Side-chain choices in a minibinder for a C40 family peptidase

An isoleucine that follows a pair of glycines in a loop is the landmark of this site on a C40 family peptidase from Flavobacteriaceae. Around it lie serines, valines and several charged side chains. The binder is a helical protein of 74 residues. All structures and outcomes here are computed rather than measured, so every statement about binding is a prediction.

Target sequence: MELLAIANSYKDVPYKAGGTTRRGMDCSGLVYISFKKVGVQLPRSSSAMSVKGEKISLKKVQSGDLLFFDISRLEGGINHVGLVTSIDKGDIRFIHSTTSQGVIVSSMDETYWKEEFVIAKRIF

Starting binder: QISKEEFIKLMEKGADYLAEKPDKEYAVKLFDFIQSEEYRDYLRKNPLSPEERRRLRRARKRAFREIFRILDEN

Folding the sequences together gives this model.
Amino acid sequence: MELLAIANSYKDVPYKAGGTTRRGMDCSGLVYISFKKVGVQLPRSSSAMSVKGEKISLKKVQSGDLLFFDISRLEGGINHVGLVTSIDKGDIRFIHSTTSQGVIVSSMDETYWKEEFVIAKRIF
Amino acid sequence: QISKEEFIKLMEKGADYLAEKPDKEYAVKLFDFIQSEEYRDYLRKNPLSPEERRRLRRARKRAFREIFRILDEN
Repeated sequence: MELLAIANSYKDVPYKAGGTTRRGMDCSGLVYISFKKVGVQLPRSSSAMSVKGEKISLKKVQSGDLLFFDISRLEGGINHVGLVTSIDKGDIRFIHSTTSQGVIVSSMDETYWKEEFVIAKRIF
Repeated sequence: QISKEEFIKLMEKGADYLAEKPDKEYAVKLFDFIQSEEYRDYLRKNPLSPEERRRLRRARKRAFREIFRILDEN
């Protein structure tokens, strides 16, 4: 899937608010530019992205789906997004840009991400 | 400016209302409010205690659950 290859190519890119380049990107910037490169235009913010596409239950999540979070230490609603890259024996893994580590792959098996999770969406 | 207790209760009551009535127009308004500068500015000016933060977080999670239930059913 070309989308996943593009997103994975951004691993280790540092965090930068508003960024969409290899010099730095924020969470929605990673998703925005990855989808744009495969011809899909998404809104630029996590919250605007969260109302697009079809709702998918965590049981049915597939690679390419988006995960949206309300990170409680950050103020104001839906404030984070990640792109599912693989499902390994039920472990949903997703790529996202984090303030502390830049672009990394994380797991929904971690309590922190599971607790902050709001909704999963599939963009067609 | 309303008190912290009133602010948290507004969120709780919004979630309660949507749980009882699938009002799409109100769901959009509540979603937009949570994302708004007014919401962020209030919290910046009125720092919550740990207990108040947990209560608001629970209300916000309930609100999102109801919002997406209502908006994604179409």

The landmark is target Ile78. At the outset, binder Phe31 and Gln35 in helix 2 touch it, as do Phe64 and Phe68 in helix 4. Helix 4 also forms salt bridges, from Arg57 to target Glu116, Arg60 to target Asp70, and Asp72 to target Lys121. Each candidate below carries substitutions in the binder and is compared with the baseline, the best design up to that point.

1. Under R44S and R57Q, the predicted affinity moves downward. In the baseline, binder Arg44 in helix 3 grazes target Glu75, while Arg57 lies against target Ser72, hydrogen-bonds to the Glu115 backbone and pairs with Glu116. The candidate cannot be placed reliably on the target. Removing positive charge near these glutamates may be the cause, though the two substitutions cannot be separated.

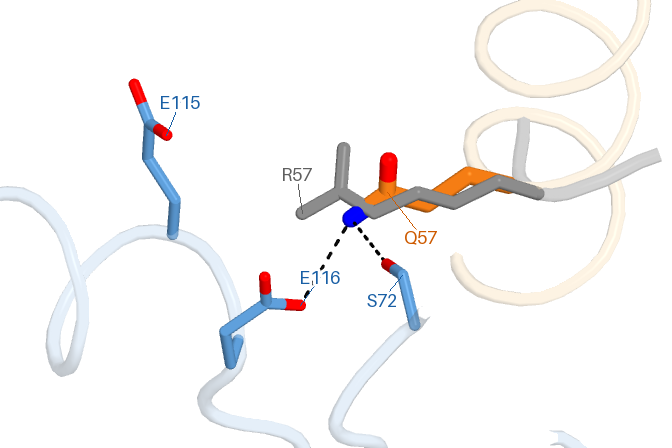
R57Q beside target Ser72, Glu115 and Glu116, with the old side chain gray, the new one orange and target residues blue. These views use one predicted model apiece and draw its polar contacts as dashes; the text counts only contacts that most of the models share.

2. Following Q35N and R57H, the binder is predicted to hold the target more tightly. Binder Asn35, though shorter than glutamine, keeps the contact with target Ser47 and the hydrogen bond to the Ile78 backbone. His57 stays against target Ser72, gives up the Glu115 backbone bond and replaces the Glu116 salt bridge with a hydrogen bond. Binder Leu43 also comes to rest on target Glu75. More compact polar groups may fit better, but neither substitution can claim the gain alone. Both enter the baseline.

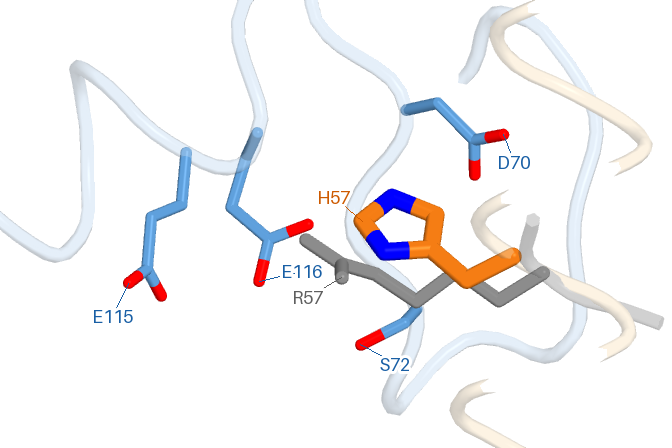
R57H with target Asp70, Ser72, Glu115 and Glu116.

3. The R60N variant is a much weaker binder in the model and is dropped. Binder Arg60 in helix 4 lies against target Asp70 and forms a salt bridge with it, whereas asparagine scarcely reaches that residue. Since this is the only substitution, the loss belongs to position 60. A short, neutral amide apparently cannot replace the reach and charge of arginine.

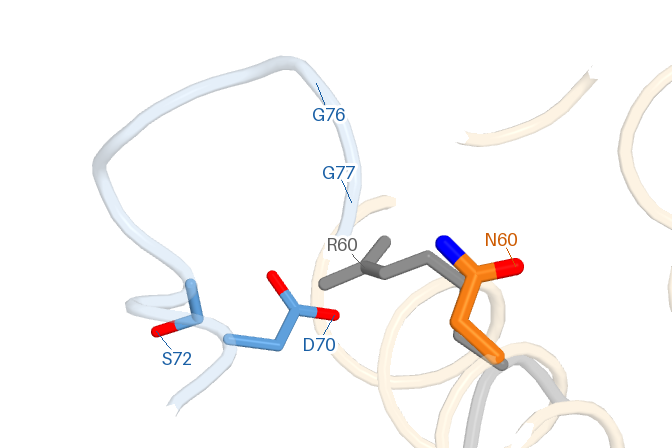
R60N with target Asp70, Ser72, Gly76 and Gly77.

4. Where R60F and F68R are made, predicted affinity falls steeply. The baseline matches binder Arg60 with target Asp70, and Phe68 with a largely nonpolar patch of target Ser50, Ile78, Val118 and Ile119. The candidate yields no dependable complex. Exchanging the two residue types would leave a carboxylate without its partner and put a charge against hydrocarbon, either of which could be costly.

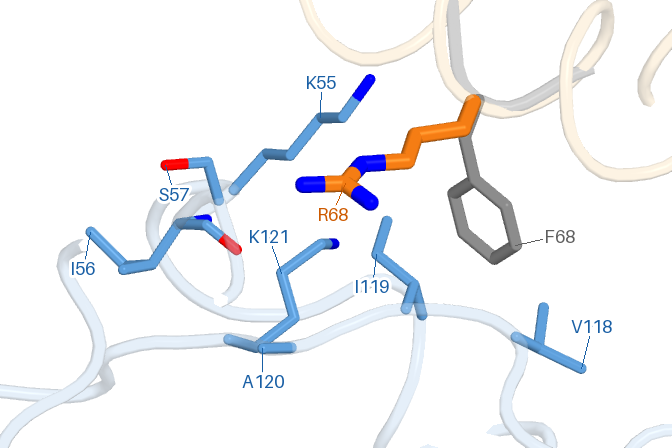
F68R laid onto the baseline pose, with target residues including Lys55, Val118, Ile119 and Lys121.

5. With N35I and R60K, the binder is expected to associate far less readily than the baseline. Its position on the target becomes uncertain. Isoleucine has no side-chain group to reproduce the hydrogen bond from binder Asn35 to the target Ile78 backbone. Lysine retains the charge that Arg60 offers target Asp70, but lacks the broad guanidinium group. The pairing leaves open whether lysine alone would be tolerated.

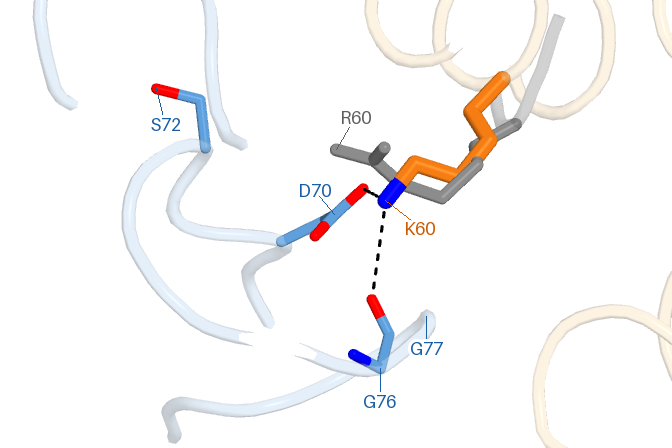
R60K with target Asp70, Ser72, Gly76 and Gly77.

6. Under L71I, the computed affinity moves upward. Binder Leu71, near the end of helix 4, has no lasting contact with the target, while isoleucine just brushes target Val51. Branching closer to the backbone may present a little more nonpolar surface to the valine, although so light a contact is at best a partial explanation. Ile71 is carried forward.

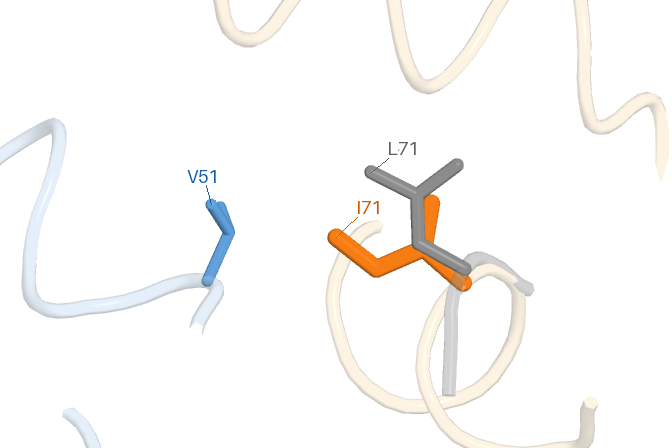
L71I beside target Val51.

7. Following K13E, the binder is predicted to hold the target about as tightly as before. Position 13 lies in binder helix 1, and neither lysine nor glutamate makes a persistent target contact there. A charge reversal away from the interface appears to matter little, and the baseline keeps Lys13.

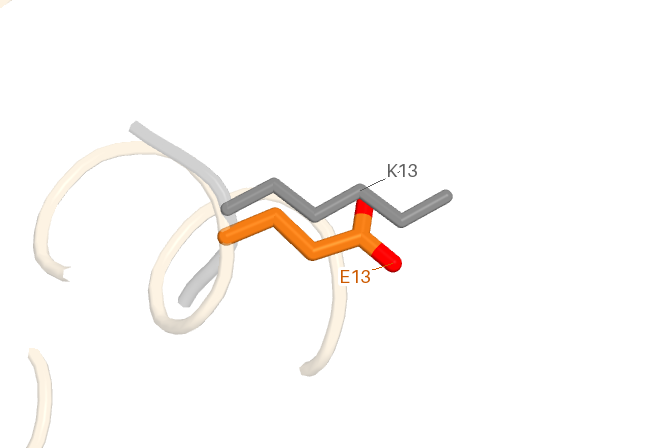
K13E, with no target residue close enough to be drawn.

8. The variant carrying N35I and D72N is predicted to bind far worse and is set aside. In the baseline, binder Asn35 hydrogen-bonds to the target Ile78 backbone, and Asp72 rests on target Lys55 while pairing with Lys121. No trustworthy arrangement emerges once the amide at 35 and the charge at 72 are gone. This second heavy loss with N35I casts suspicion on it, but each time another substitution could be responsible.

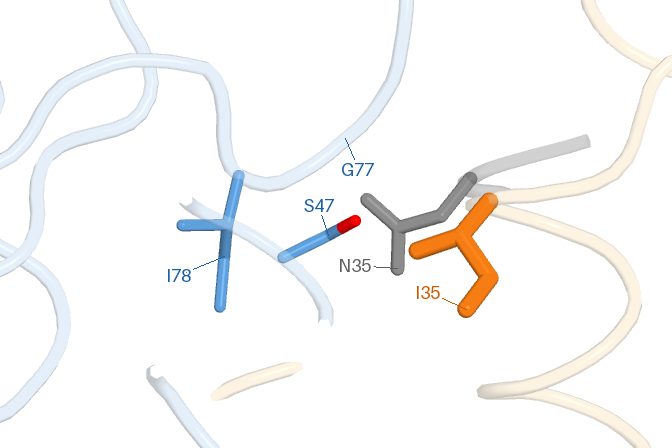
N35I with target Ser47, Gly77 and Ile78.

9. Where F31I and K61R are made, modelled affinity drops sharply. Binder Phe31 spans target Ser47, Val51 and Ile78, but the smaller isoleucine reaches only Val51. Arg61 keeps the bond that Lys61 makes to the target Glu115 backbone, adds one to the Phe117 backbone and lies against Asp70 and Glu116. Elsewhere, binder Arg60 gains a bond to the target Gly76 backbone, and His57 loses its bond to Glu116. The added polar contacts may fail to repay the lost aromatic packing, or Arg61 may itself disturb its neighbours.

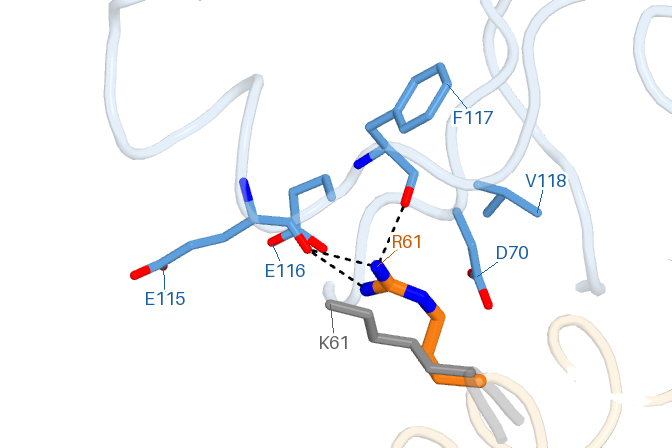
K61R with target Asp70, Glu115, Glu116, Phe117 and Val118.

10. With R53G, F68I and I71F, the predicted complex forms far less readily, and the model settles on no clear binding mode. All three positions lie in binder helix 4. In the baseline, Arg53 skims target Ser72, Ile71 skims target Val51, and Phe68 covers the patch around target Val118 and Ile119. Glycine could loosen the helix, and a ring at 71 may not make up for one removed from 68.

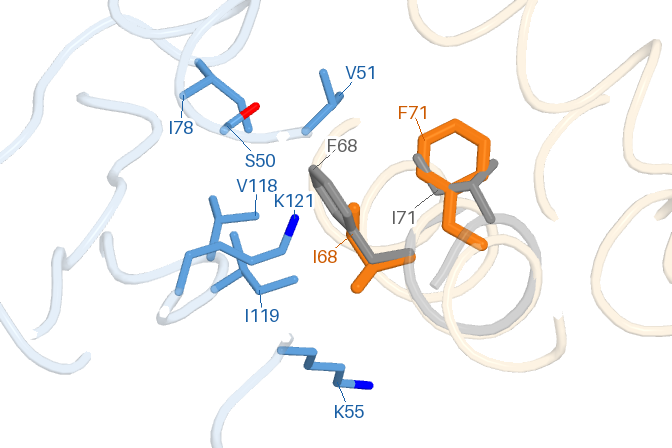
F68I and I71F laid onto the baseline pose, with target residues including Val51, Ile78, Val118 and Ile119.

11. Under N35R, R40T and F64E, the predicted affinity moves far downward. The baseline sets binder Asn35 against target Ser47 and Ile78, Arg40 of helix 3 against target Glu75, and Phe64 across target Asp70, Gly77, Ile78 and Val118. The candidate has no well-defined placement. Glutamate at 64 would bring like charge near Asp70 and remove a broad nonpolar face, but a bulky Arg35 or a shortened residue 40 could also contribute.

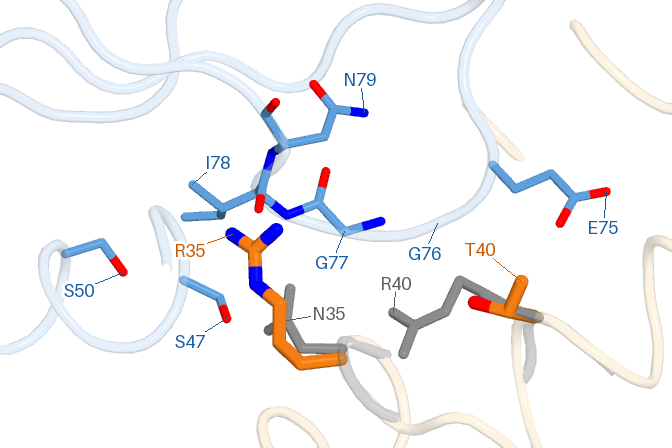
N35R and R40T laid onto the baseline pose, with target residues including Ser47, Glu75, Gly76 and Ile78.

12. Following F64I and R69L, the binder is expected to hold the target much less tightly. The model gives no credible docked structure. Binder Arg69 only grazes target Lys55 in the baseline, so the more deeply engaged Phe64 is the likelier source of the loss. Isoleucine preserves nonpolar character, but may be unable to lie flat over target Gly77 and reach Val118 as a ring does.

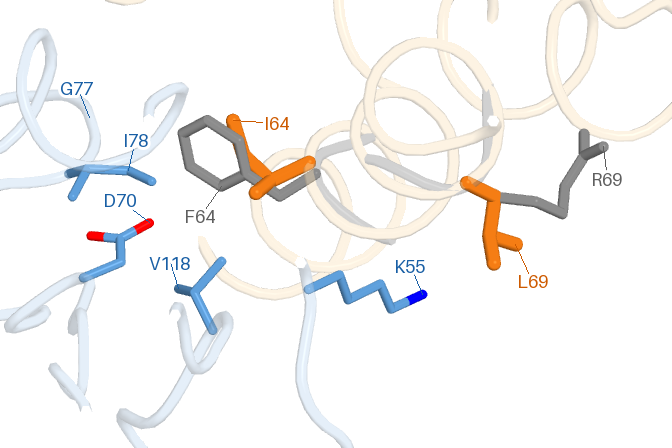
F64I and R69L laid onto the baseline pose, with target Lys55, Asp70, Gly77, Ile78 and Val118.

13. The variant with R40T and F64Y is far poorer in predicted binding and is discarded. Binder Tyr64 retains the contacts of phenylalanine and adds a hydrogen bond to the target Ile78 backbone. Thr40 loses the contact of arginine with target Glu75 and only grazes Gly76. The contacts do not readily explain so large a decline. Weaker support for this target loop and the cost of burying a hydroxyl are both possible.

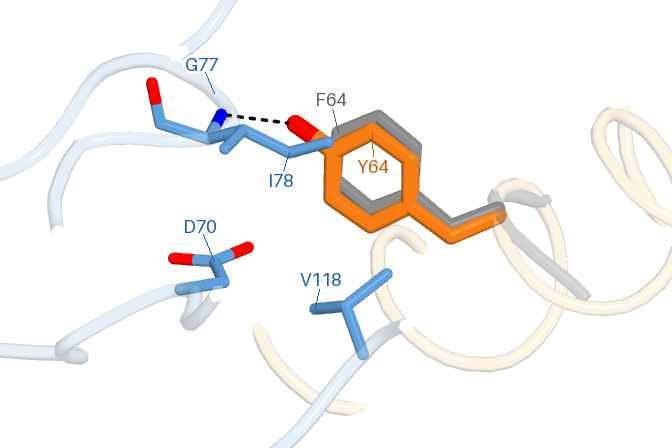
F64Y with target Asp70, Gly77, Ile78 and Val118.

14. Where M11I, K13E and D16E are made, predicted affinity climbs. All three sit in binder helix 1, without sustained target contact before or after, so contacts do not explain the gain. An effect on the binder's own fold is conceivable, since glutamate generally favors helices more than aspartate does. K13E alone made little difference, which points to the other substitutions or to the combination. All three join the baseline.

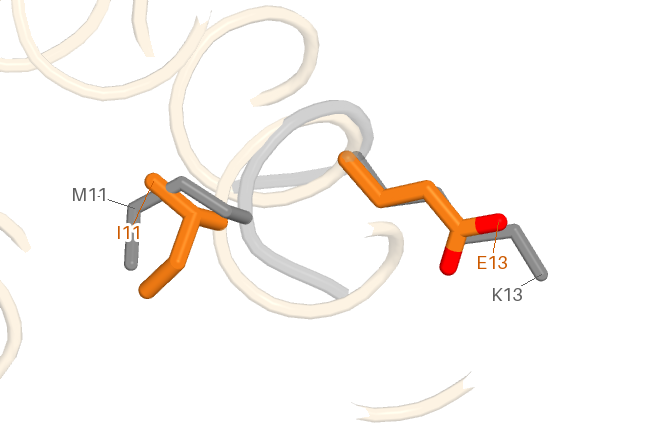
M11I and K13E, with no target residue near enough to be drawn.

15. With I34F, R44D and F68Y, the binder is predicted to associate much less readily, and its orientation on the target is unresolved. In the baseline, binder Ile34 lightly touches target Gly76 and Gly77, Arg44 now forms a salt bridge with target Glu75, and Phe68 occupies its nonpolar patch. Phenylalanine could crowd the glycines, aspartate could repel Glu75, and the tyrosine hydroxyl could lack a partner. Their shares are unknown.

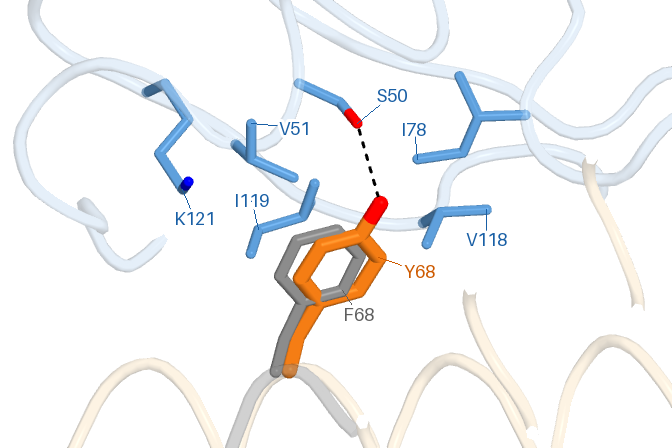
F68Y with target Ser50, Val51, Ile78, Val118, Ile119 and Lys121.

16. Under R40K, the computed affinity stays about level. Binder Lys40 lies against target Glu75 and Gly76 just as arginine does, although binder Phe68 loses its contact with target Ile78. Either long, basic side chain seems adequate beside this loop. With no clear gain, Arg40 stays.

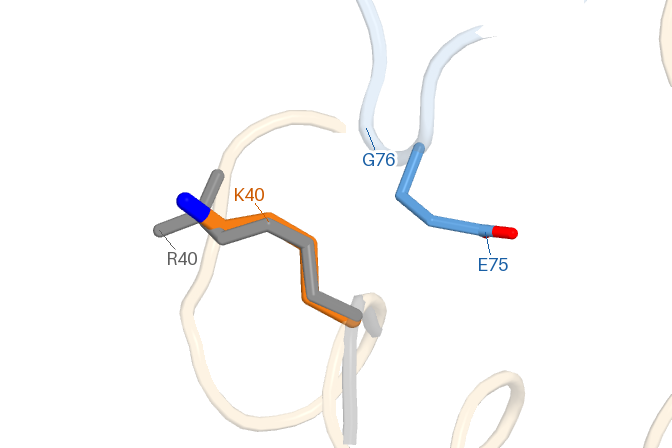
R40K with target Glu75 and Gly76.

The best design overall is candidate 14, which carries M11I, K13E, D16E, Q35N, R57H and L71I. It is predicted to bind far better than the starting design, and its interface is modelled with confidence.

Final binder: QISKEEFIKLIEEGAEYLAEKPDKEYAVKLFDFINSEEYRDYLRKNPLSPEERRRLHRARKRAFREIFRIIDEN

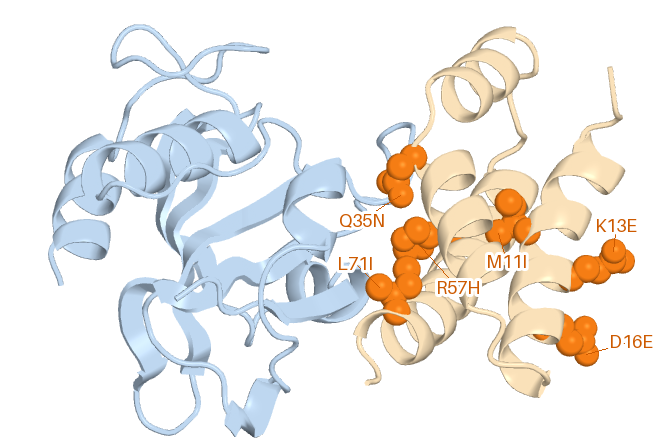
The whole final complex, with the target pale blue, the binder pale orange and side chains that differ from the start as orange spheres.

For this target, the predictions favor a core of phenylalanines at binder positions 31, 64 and 68, gathered around target Ile78 and extending to Val51, Val118 and Ile119. Every candidate that replaces one with an aliphatic, charged or hydroxyl-bearing residue fares much worse, though always alongside other substitutions. At the edge of this core, isoleucine is preferred to leucine at binder position 71.

Around the core, the predictions favor complementary polar groups. The clearest case is binder Arg60 opposite target Asp70. The best design also places binder Asn35 at the target Ile78 backbone, His57 at Glu116, Lys61 at the Glu115 backbone, Arg44 at Glu75 and Asp72 at Lys121, while position 40 accepts arginine or lysine. The modelled results argue against shortening and neutralizing Arg60 and, less directly, against a nonpolar residue at 35, acidic groups facing the target's carboxylates, and any loss of the three phenylalanines.